The target was the PRC barrel domain of ribosome maturation factor RimM from Clostridium perfringens.

Target sequence: EDEYFIVDLVGCTVVDTEGFEYGKIKDVIQTPSNDVYWVQGKKEVLVPVLKDIVLDINMDEKLITIRPSGEW

Starting minibinder: QKLSKLQQEFFEFFAKEFEDLEKHYGGDSDVKNKAKEFREAWDEVQKDGSEEKRKKATQLAFNMLELYKKLKKKDKKNKKNQ

Modelled complex:
Amino acid sequence: EDEYFIVDLVGCTVVDTEGFEYGKIKDVIQTPSNDVYWVQGKKEVLVPVLKDIVLDINMDEKLITIRPSGEW
Amino acid sequence: QKLSKLQQEFFEFFAKEFEDLEKHYGGDSDVKNKAKEFREAWDEVQKDGSEEKRKKATQLAFNMLELYKKLKKKDKKNKKNQ
């Protein structure tokens, strides 16, 4: 039920399961169903926070793991 | 090109969210215009899921989300008096 606070998510590093580092969350856009991470860095990407795309959120390491963007 | 299952889920997510946005904020002409542009691009992606078509639809999703963010800020300011 509890969602992560936007201020805590901004700045987290986003990587994929193949080891590619996209960059950091610049902004989190809250939509009625799910949030969307706006990631900026080596590759700019919009990441809908869906269980099939966002695989892990590690706030201790400020690291978010997604499926490779070419898959979605 | 055919969309993968995950690509379809990605665009369906935005299609559903933007339909709700248009329903909620449809009096705003920018909302109506951007929602129409995204729907047209998504229709094209469903016919031809090539990288070119997907990039266009994704850019329009960026534009729509930026507008949504601005509208949400205005909506919160208007409700602060509660």

All structures and effects on binding were computed, not measured.

## Variant 1: positions 10 and 66

The binder's first mutations were phenylalanine 10 to aspartate and glutamate 66 to lysine. Phe10 had rested against target Pro48 and Trp72, and Glu66 against target Trp38. The pair was expected to lower affinity sharply, so the starting design remained the reference. No reliable pose emerged, but burying a charge among nonpolar rings was plausibly costly.

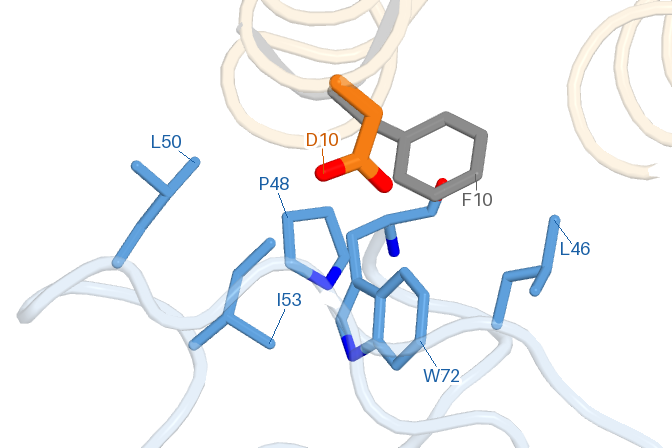
Phenylalanine 10 (gray) to aspartate (orange), overlaid on the earlier pose, with target Leu46, Pro48 and Trp72 in blue. Each close-up shows one of several predicted models, with close polar atoms joined by dashes; the text counts only contacts that most of the models share.

## Variant 2: positions 61 and 69

In binder helix 3, alanine 61 changed to leucine and lysine 69 to glutamate. Ala61 had grazed target Leu46, while Lys69 formed a salt bridge with target Asp27. The prediction was weaker binding, and the reference stayed. Leu61 added no contact. Glu69 touched target Ile29 and Trp38 but faced Asp27, probably replacing attraction with repulsion.

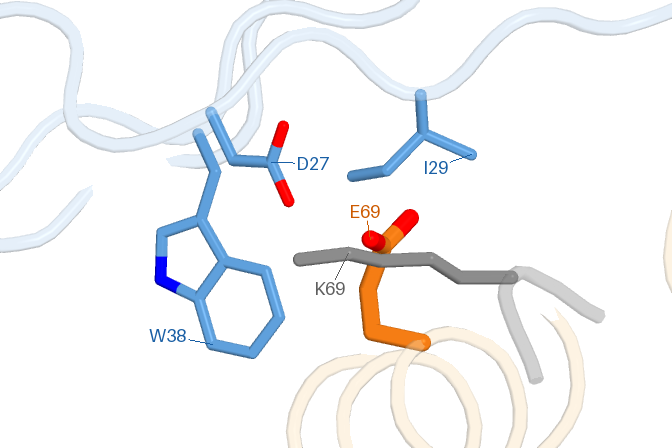
Lysine 69 to glutamate, with target Asp27, Ile29 and Trp38.

## Variant 3: positions 10 and 62

Phenylalanine 10 to tyrosine was paired with phenylalanine 62 to methionine. Phe10 had contacted target Pro48 and Trp72; Phe62 covered target Trp38, Glu44, Val45 and Leu46. Carrying both, the binder was predicted to attach more firmly and became the reference. Tyr10 added a hydrogen bond to the Leu46 backbone, while Met62 kept every partner except Val45. Flexible methionine may have fitted these strands better, though neither mutation was tested alone.

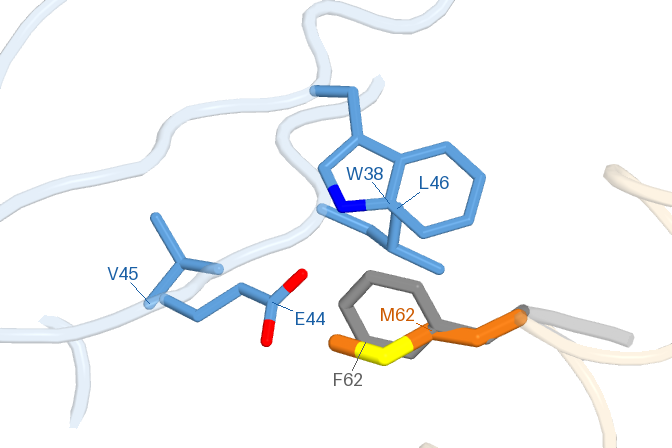
Phenylalanine 62 to methionine, with target Trp38, Glu44, Val45 and Leu46.

## Variant 4: positions 13 and 21

In binder helix 1, phenylalanine 13 changed to tyrosine and leucine 21 to phenylalanine. Phe13 had nestled among target Asn34, Val36, Pro48 and Leu50, and Leu21 against target Pro32. So edited, the binder was expected to bind less strongly and was dropped. Tyr13 gained hydrogen bonds to target Thr31 and the Asn34 backbone, but Phe21 lost Pro32. The bonds perhaps failed to repay that loss and the burial of a hydroxyl.

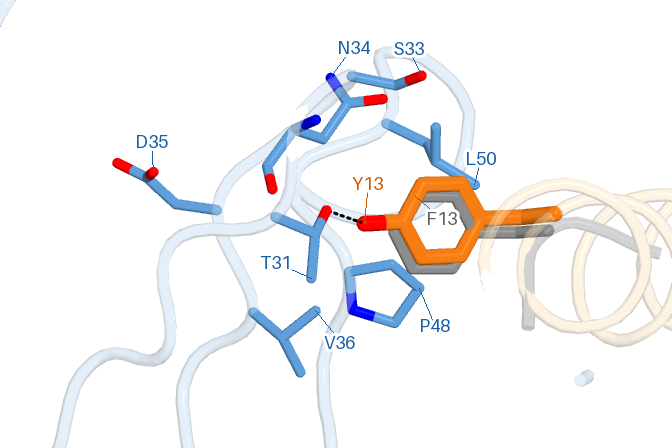
Phenylalanine 13 to tyrosine, with target Thr31, Asn34, Val36, Pro48 and Leu50.

## Variant 5: positions 20 and 72

Next came aspartate 20 to methionine and lysine 72 to asparagine. Asp20 had touched target Pro32, and Lys72 brushed target Gln30. The computed effect was improved binding, making this the reference. Met20 kept the proline contact, while Asn72 had no lasting partner. A nonpolar side chain may suit the proline ring better than a carboxylate.

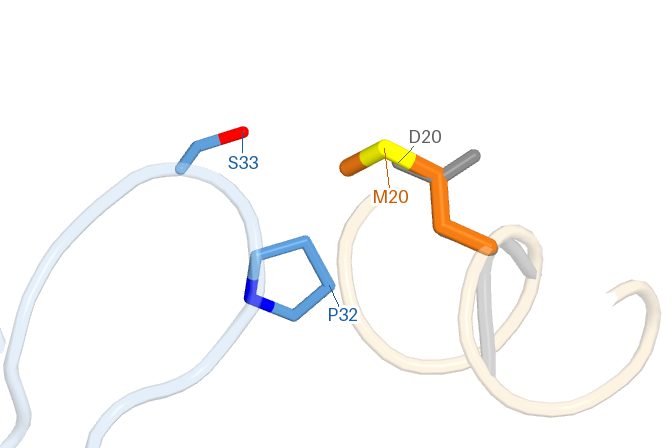
Aspartate 20 to methionine, with target Pro32 and Ser33.

## Variant 6: positions 9, 21 and 53

This variant combined glutamate 9 to leucine, leucine 21 to isoleucine and lysine 53 to arginine. Glu9 had lain on target Leu50 near Asp52, Leu21 touched target Pro32, and Lys53 had no steady partner. Predicted affinity increased, and all three entered the reference. Leu9 and Ile21 kept the packing, and Arg53 remained unengaged. Removing a negative charge beside Asp52 was a likely contributor.

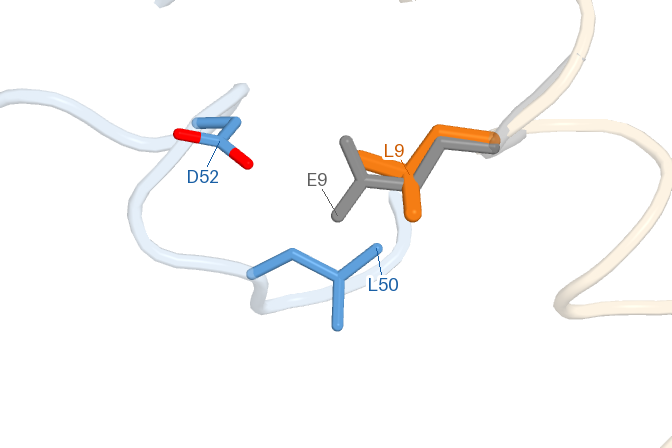
Glutamate 9 to leucine, with target Leu50 and Asp52.

## Variant 7: positions 60 and 66

Leucine 60 to alanine, off the interface, accompanied glutamate 66 to arginine, against target Trp38. These mutations were expected to leave affinity about intact and were not kept. Arg66 still leaned on Trp38, suggesting that charge mattered little there.

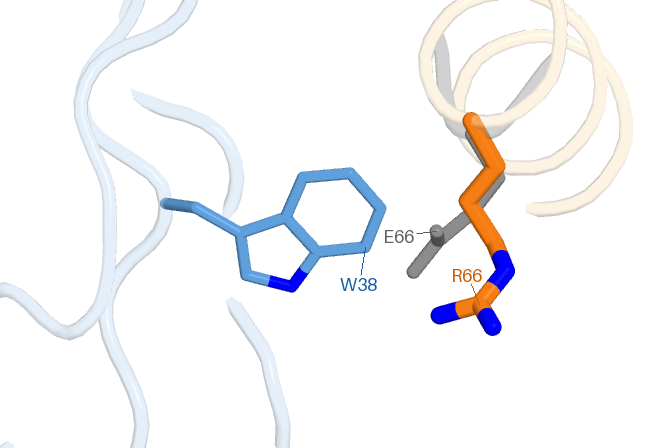
Glutamate 66 to arginine, with target Trp38.

## Variant 8: positions 10 and 20

Tyrosine 10 changed to methionine and methionine 20 to glycine. Tyr10 had engaged target Leu46, Pro48 and Trp72, and Met20 target Pro32. The forecast was weaker binding, so the reference stood. Met10 retained the packing without the Leu46 hydrogen bond, and Gly20 hardly reached Pro32. Losing an aromatic ring could have hurt, as could glycine's tendency to loosen helices.

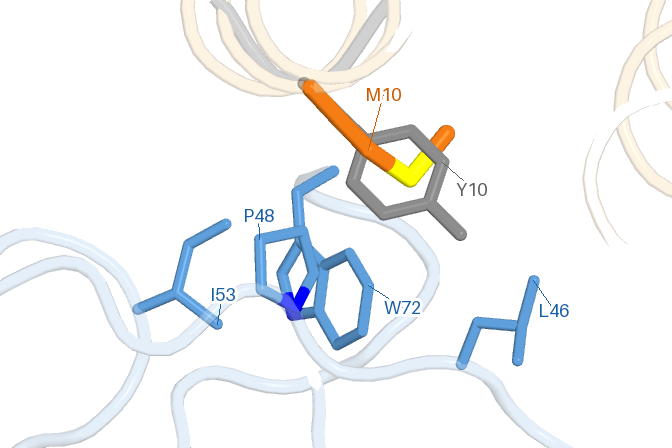
Tyrosine 10 to methionine, with target Leu46, Pro48 and Trp72.

## Variant 9: positions 20 and 69

Methionine 20 to asparagine joined lysine 69 to arginine. Met20 had covered target Pro32; Lys69 paired with target Asp27 and touched Ile29. With both, the binder was modelled to attach less firmly and was set aside. Asn20 still met Pro32. Arg69 kept the salt bridge but left Ile29 and approached target Lys26. That repulsion, or polarity beside the proline, could explain the decline.

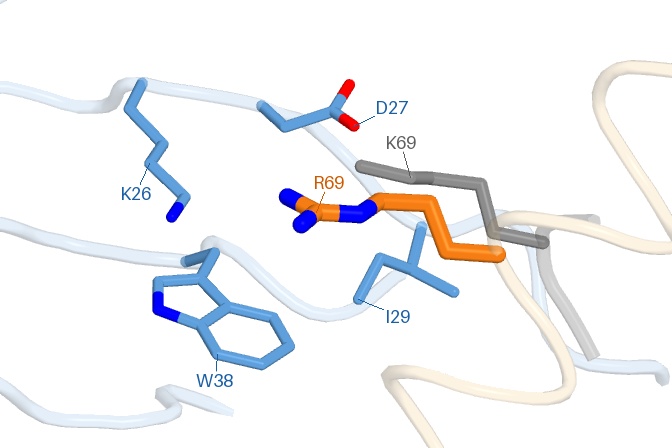
Lysine 69 to arginine, with target Lys26, Asp27 and Ile29.

## Variant 10: positions 4, 13 and 78

The mutations were serine 4 to tryptophan, phenylalanine 13 to valine and asparagine 78 to leucine. Ser4 had hydrogen-bonded to the target's Glu71 backbone, Phe13 spanned target Asn34, Val36, Pro48 and Leu50, and Asn78 was unengaged. This binder was predicted to bind far less strongly and was discarded. Trp4 and Leu78 made no stable contact, and Val13 reached only Pro48, probably leaving a gap.

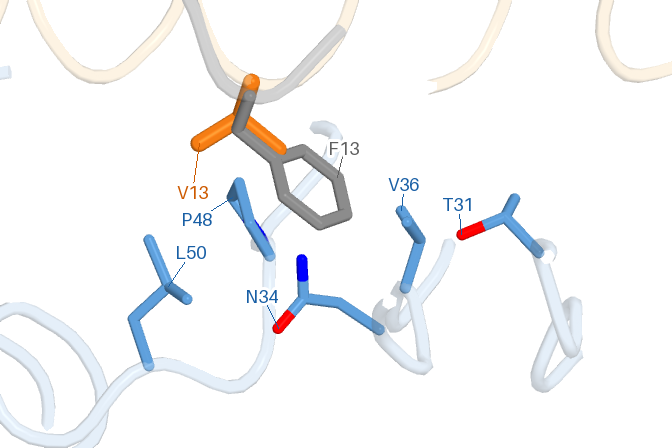
Phenylalanine 13 to valine, with target Asn34, Val36, Pro48 and Leu50.

## Variant 11: positions 76 and 82

Near the binder's tail, lysine 76 changed to arginine and glutamine 82 to aspartate. Lys76 had skimmed target Ile6 and Asp27; Gln82 had no regular partner. The predicted effect on binding was essentially nothing, and the reference held. Arg76 hydrogen-bonded to target Gln30, but competition from water may make such peripheral bonds worth little.

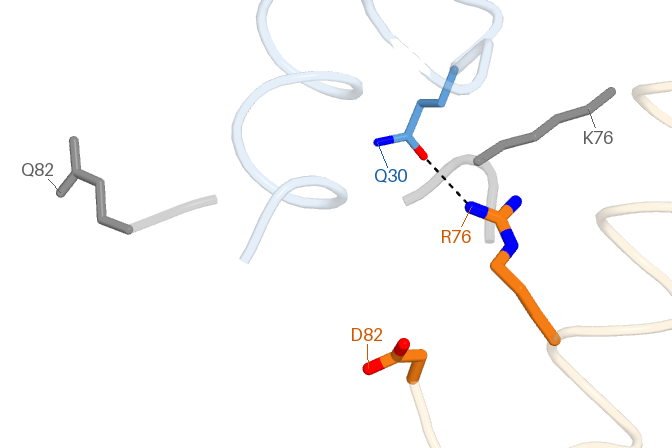
Lysine 76 to arginine and glutamine 82 to aspartate, with target Gln30 and the old binder overlaid on the new pose.

## Variant 12: positions 10 and 78

Tyrosine 10 to phenylalanine came with asparagine 78 to arginine. Tyr10 had hydrogen-bonded to target Leu46 and touched Pro48 and Trp72, while Asn78 lay off the interface. Computed affinity rose, giving a new reference. Phe10 packed against all three partners, so the hydrogen bond appeared dispensable. Arg78 made no steady contact, and the contacts alone did not explain the gain.

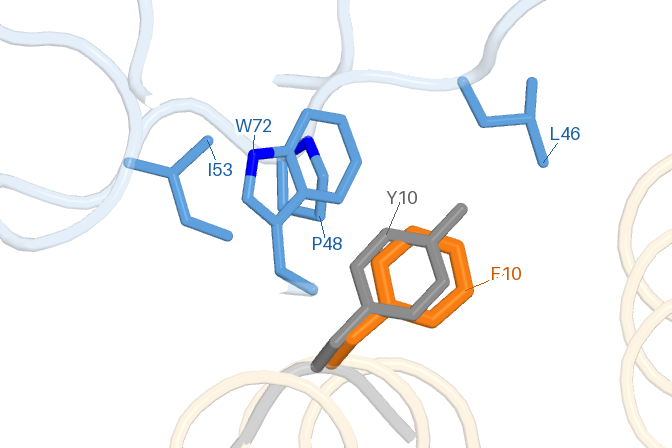
Tyrosine 10 to phenylalanine, with target Leu46, Pro48 and Trp72.

## Variant 13: positions 17 and 20

Glutamate 17 changed to aspartate and methionine 20 to tryptophan. Both had touched target Pro32, and Glu17 hydrogen-bonded to target Thr31 and Ser33. The pair was expected to lower affinity greatly and was rejected. Those bonds survived, but binder Leu9, Ile21 and Tyr68 lost contacts with target Asp52, Pro32 and Gln30, respectively. A shorter acid or bulkier neighbor may have strained the wider fit.

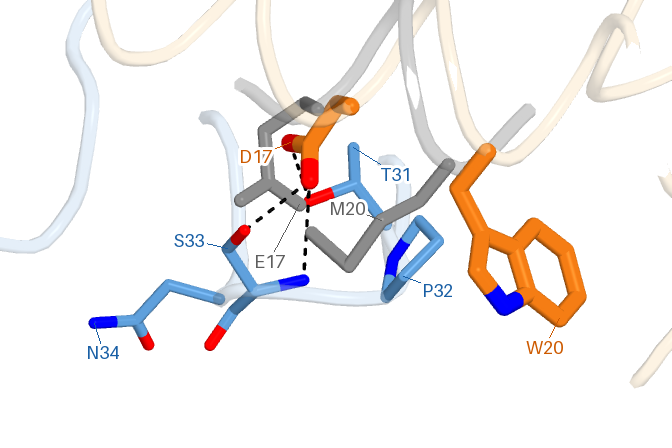
Glutamate 17 to aspartate and methionine 20 to tryptophan, with target Thr31, Pro32 and Ser33.

## Variant 14: positions 10 and 42

Phenylalanine 10 to tyrosine returned alongside tryptophan 42 to tyrosine. Phe10 had sat against target Leu46, Pro48 and Trp72; Trp42, in binder helix 2, was unengaged. The prediction was roughly unchanged binding, and the reference remained. Tyr10 regained its Leu46 backbone bond, again suggesting that the hydroxyl added little.

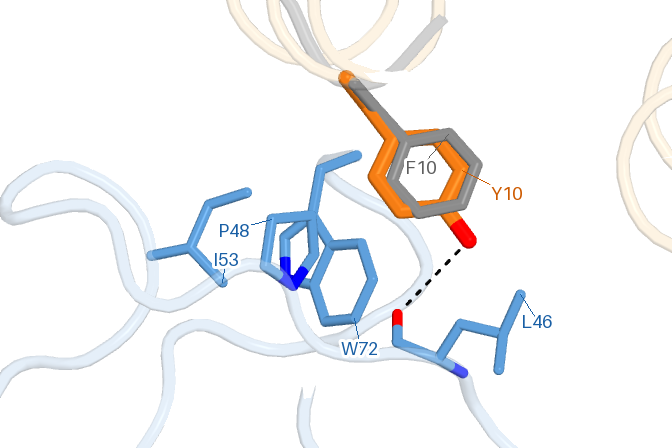
Phenylalanine 10 to tyrosine, with target Leu46, Pro48 and Trp72.

## Variant 15: positions 10 and 13

Phenylalanine 10 changed to valine and phenylalanine 13 to glutamine. Together, their rings had covered target Asn34, Val36, Leu46, Pro48, Leu50 and Trp72. Carrying these mutations, the binder was predicted to attach far less firmly and was not retained. The pose shifted, Val10 lost Trp72, and Gln13 traded packing for hydrogen bonds to target Thr31 and Asn34. These apparently could not replace aromatic bulk.

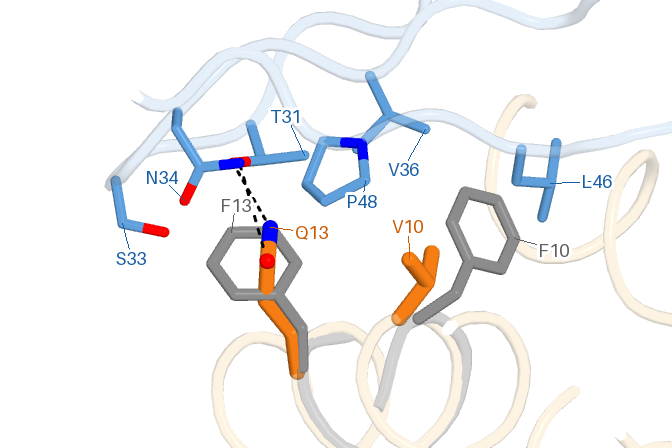
Phenylalanine 13 to glutamine and phenylalanine 10 to valine, with target Thr31, Asn34, Val36, Leu46 and Pro48 and the old binder overlaid on the new pose.

## Variant 16: positions 14 and 61

Phenylalanine 14 to tyrosine accompanied alanine 61 to leucine. Phe14 had pressed against target Val36, Leu46 and Pro48, while Ala61 just reached Leu46. The edited binder was expected to bind much less strongly, leaving the reference in place. It could not be positioned reliably, so a buried hydroxyl or crowding near Leu46 remained only possible explanations.

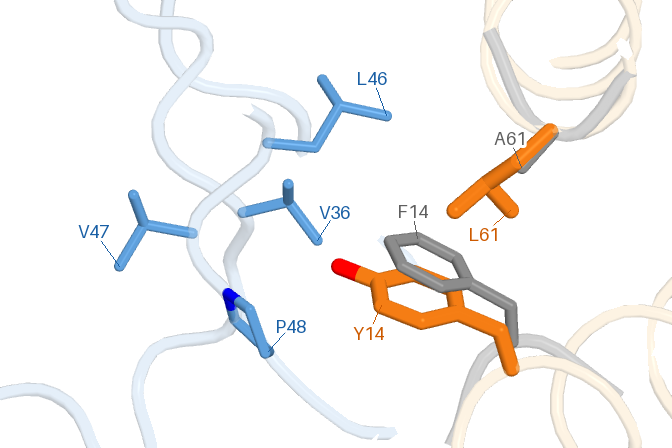
Phenylalanine 14 to tyrosine and alanine 61 to leucine, with target Val36, Leu46, Val47 and Pro48.

## The resulting design

Variant 12 was best overall, predicted to bind far better than the start. It carried Leu9, Met20, Ile21, Arg53, Met62, Asn72 and Arg78.

Final sequence: QKLSKLQQLFFEFFAKEFEMIEKHYGGDSDVKNKAKEFREAWDEVQKDGSEERRKKATQLAMNMLELYKKLNKKDKKRKKNQ

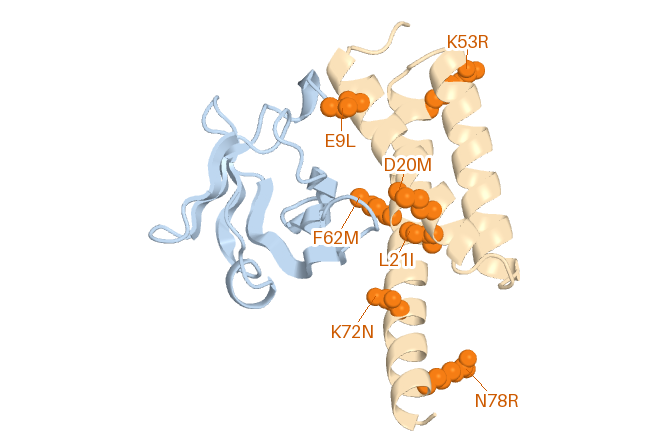
The final complex, with the target pale blue, the binder pale orange and side chains differing from the start as orange spheres.

The predictions favored an aromatic core at binder positions 10, 13 and 14, covering target Val36, Leu46, Pro48 and Trp72. Phenylalanine suited all three, with tyrosine tolerated at 10. Around it, they favored nonpolar side chains: Leu9 on target Leu50, Met20 and Ile21 on target Pro32, and Met62 on target Trp38. The best design also kept Glu17 bonded to target Thr31 and Ser33, and Lys69 paired with target Asp27.

Although mutations were always combined, the predictions argued against shrinking the core or burying charge in it, placing acids near target Asp27 or Asp52, and giving up nonpolar packing for extra hydrogen bonds.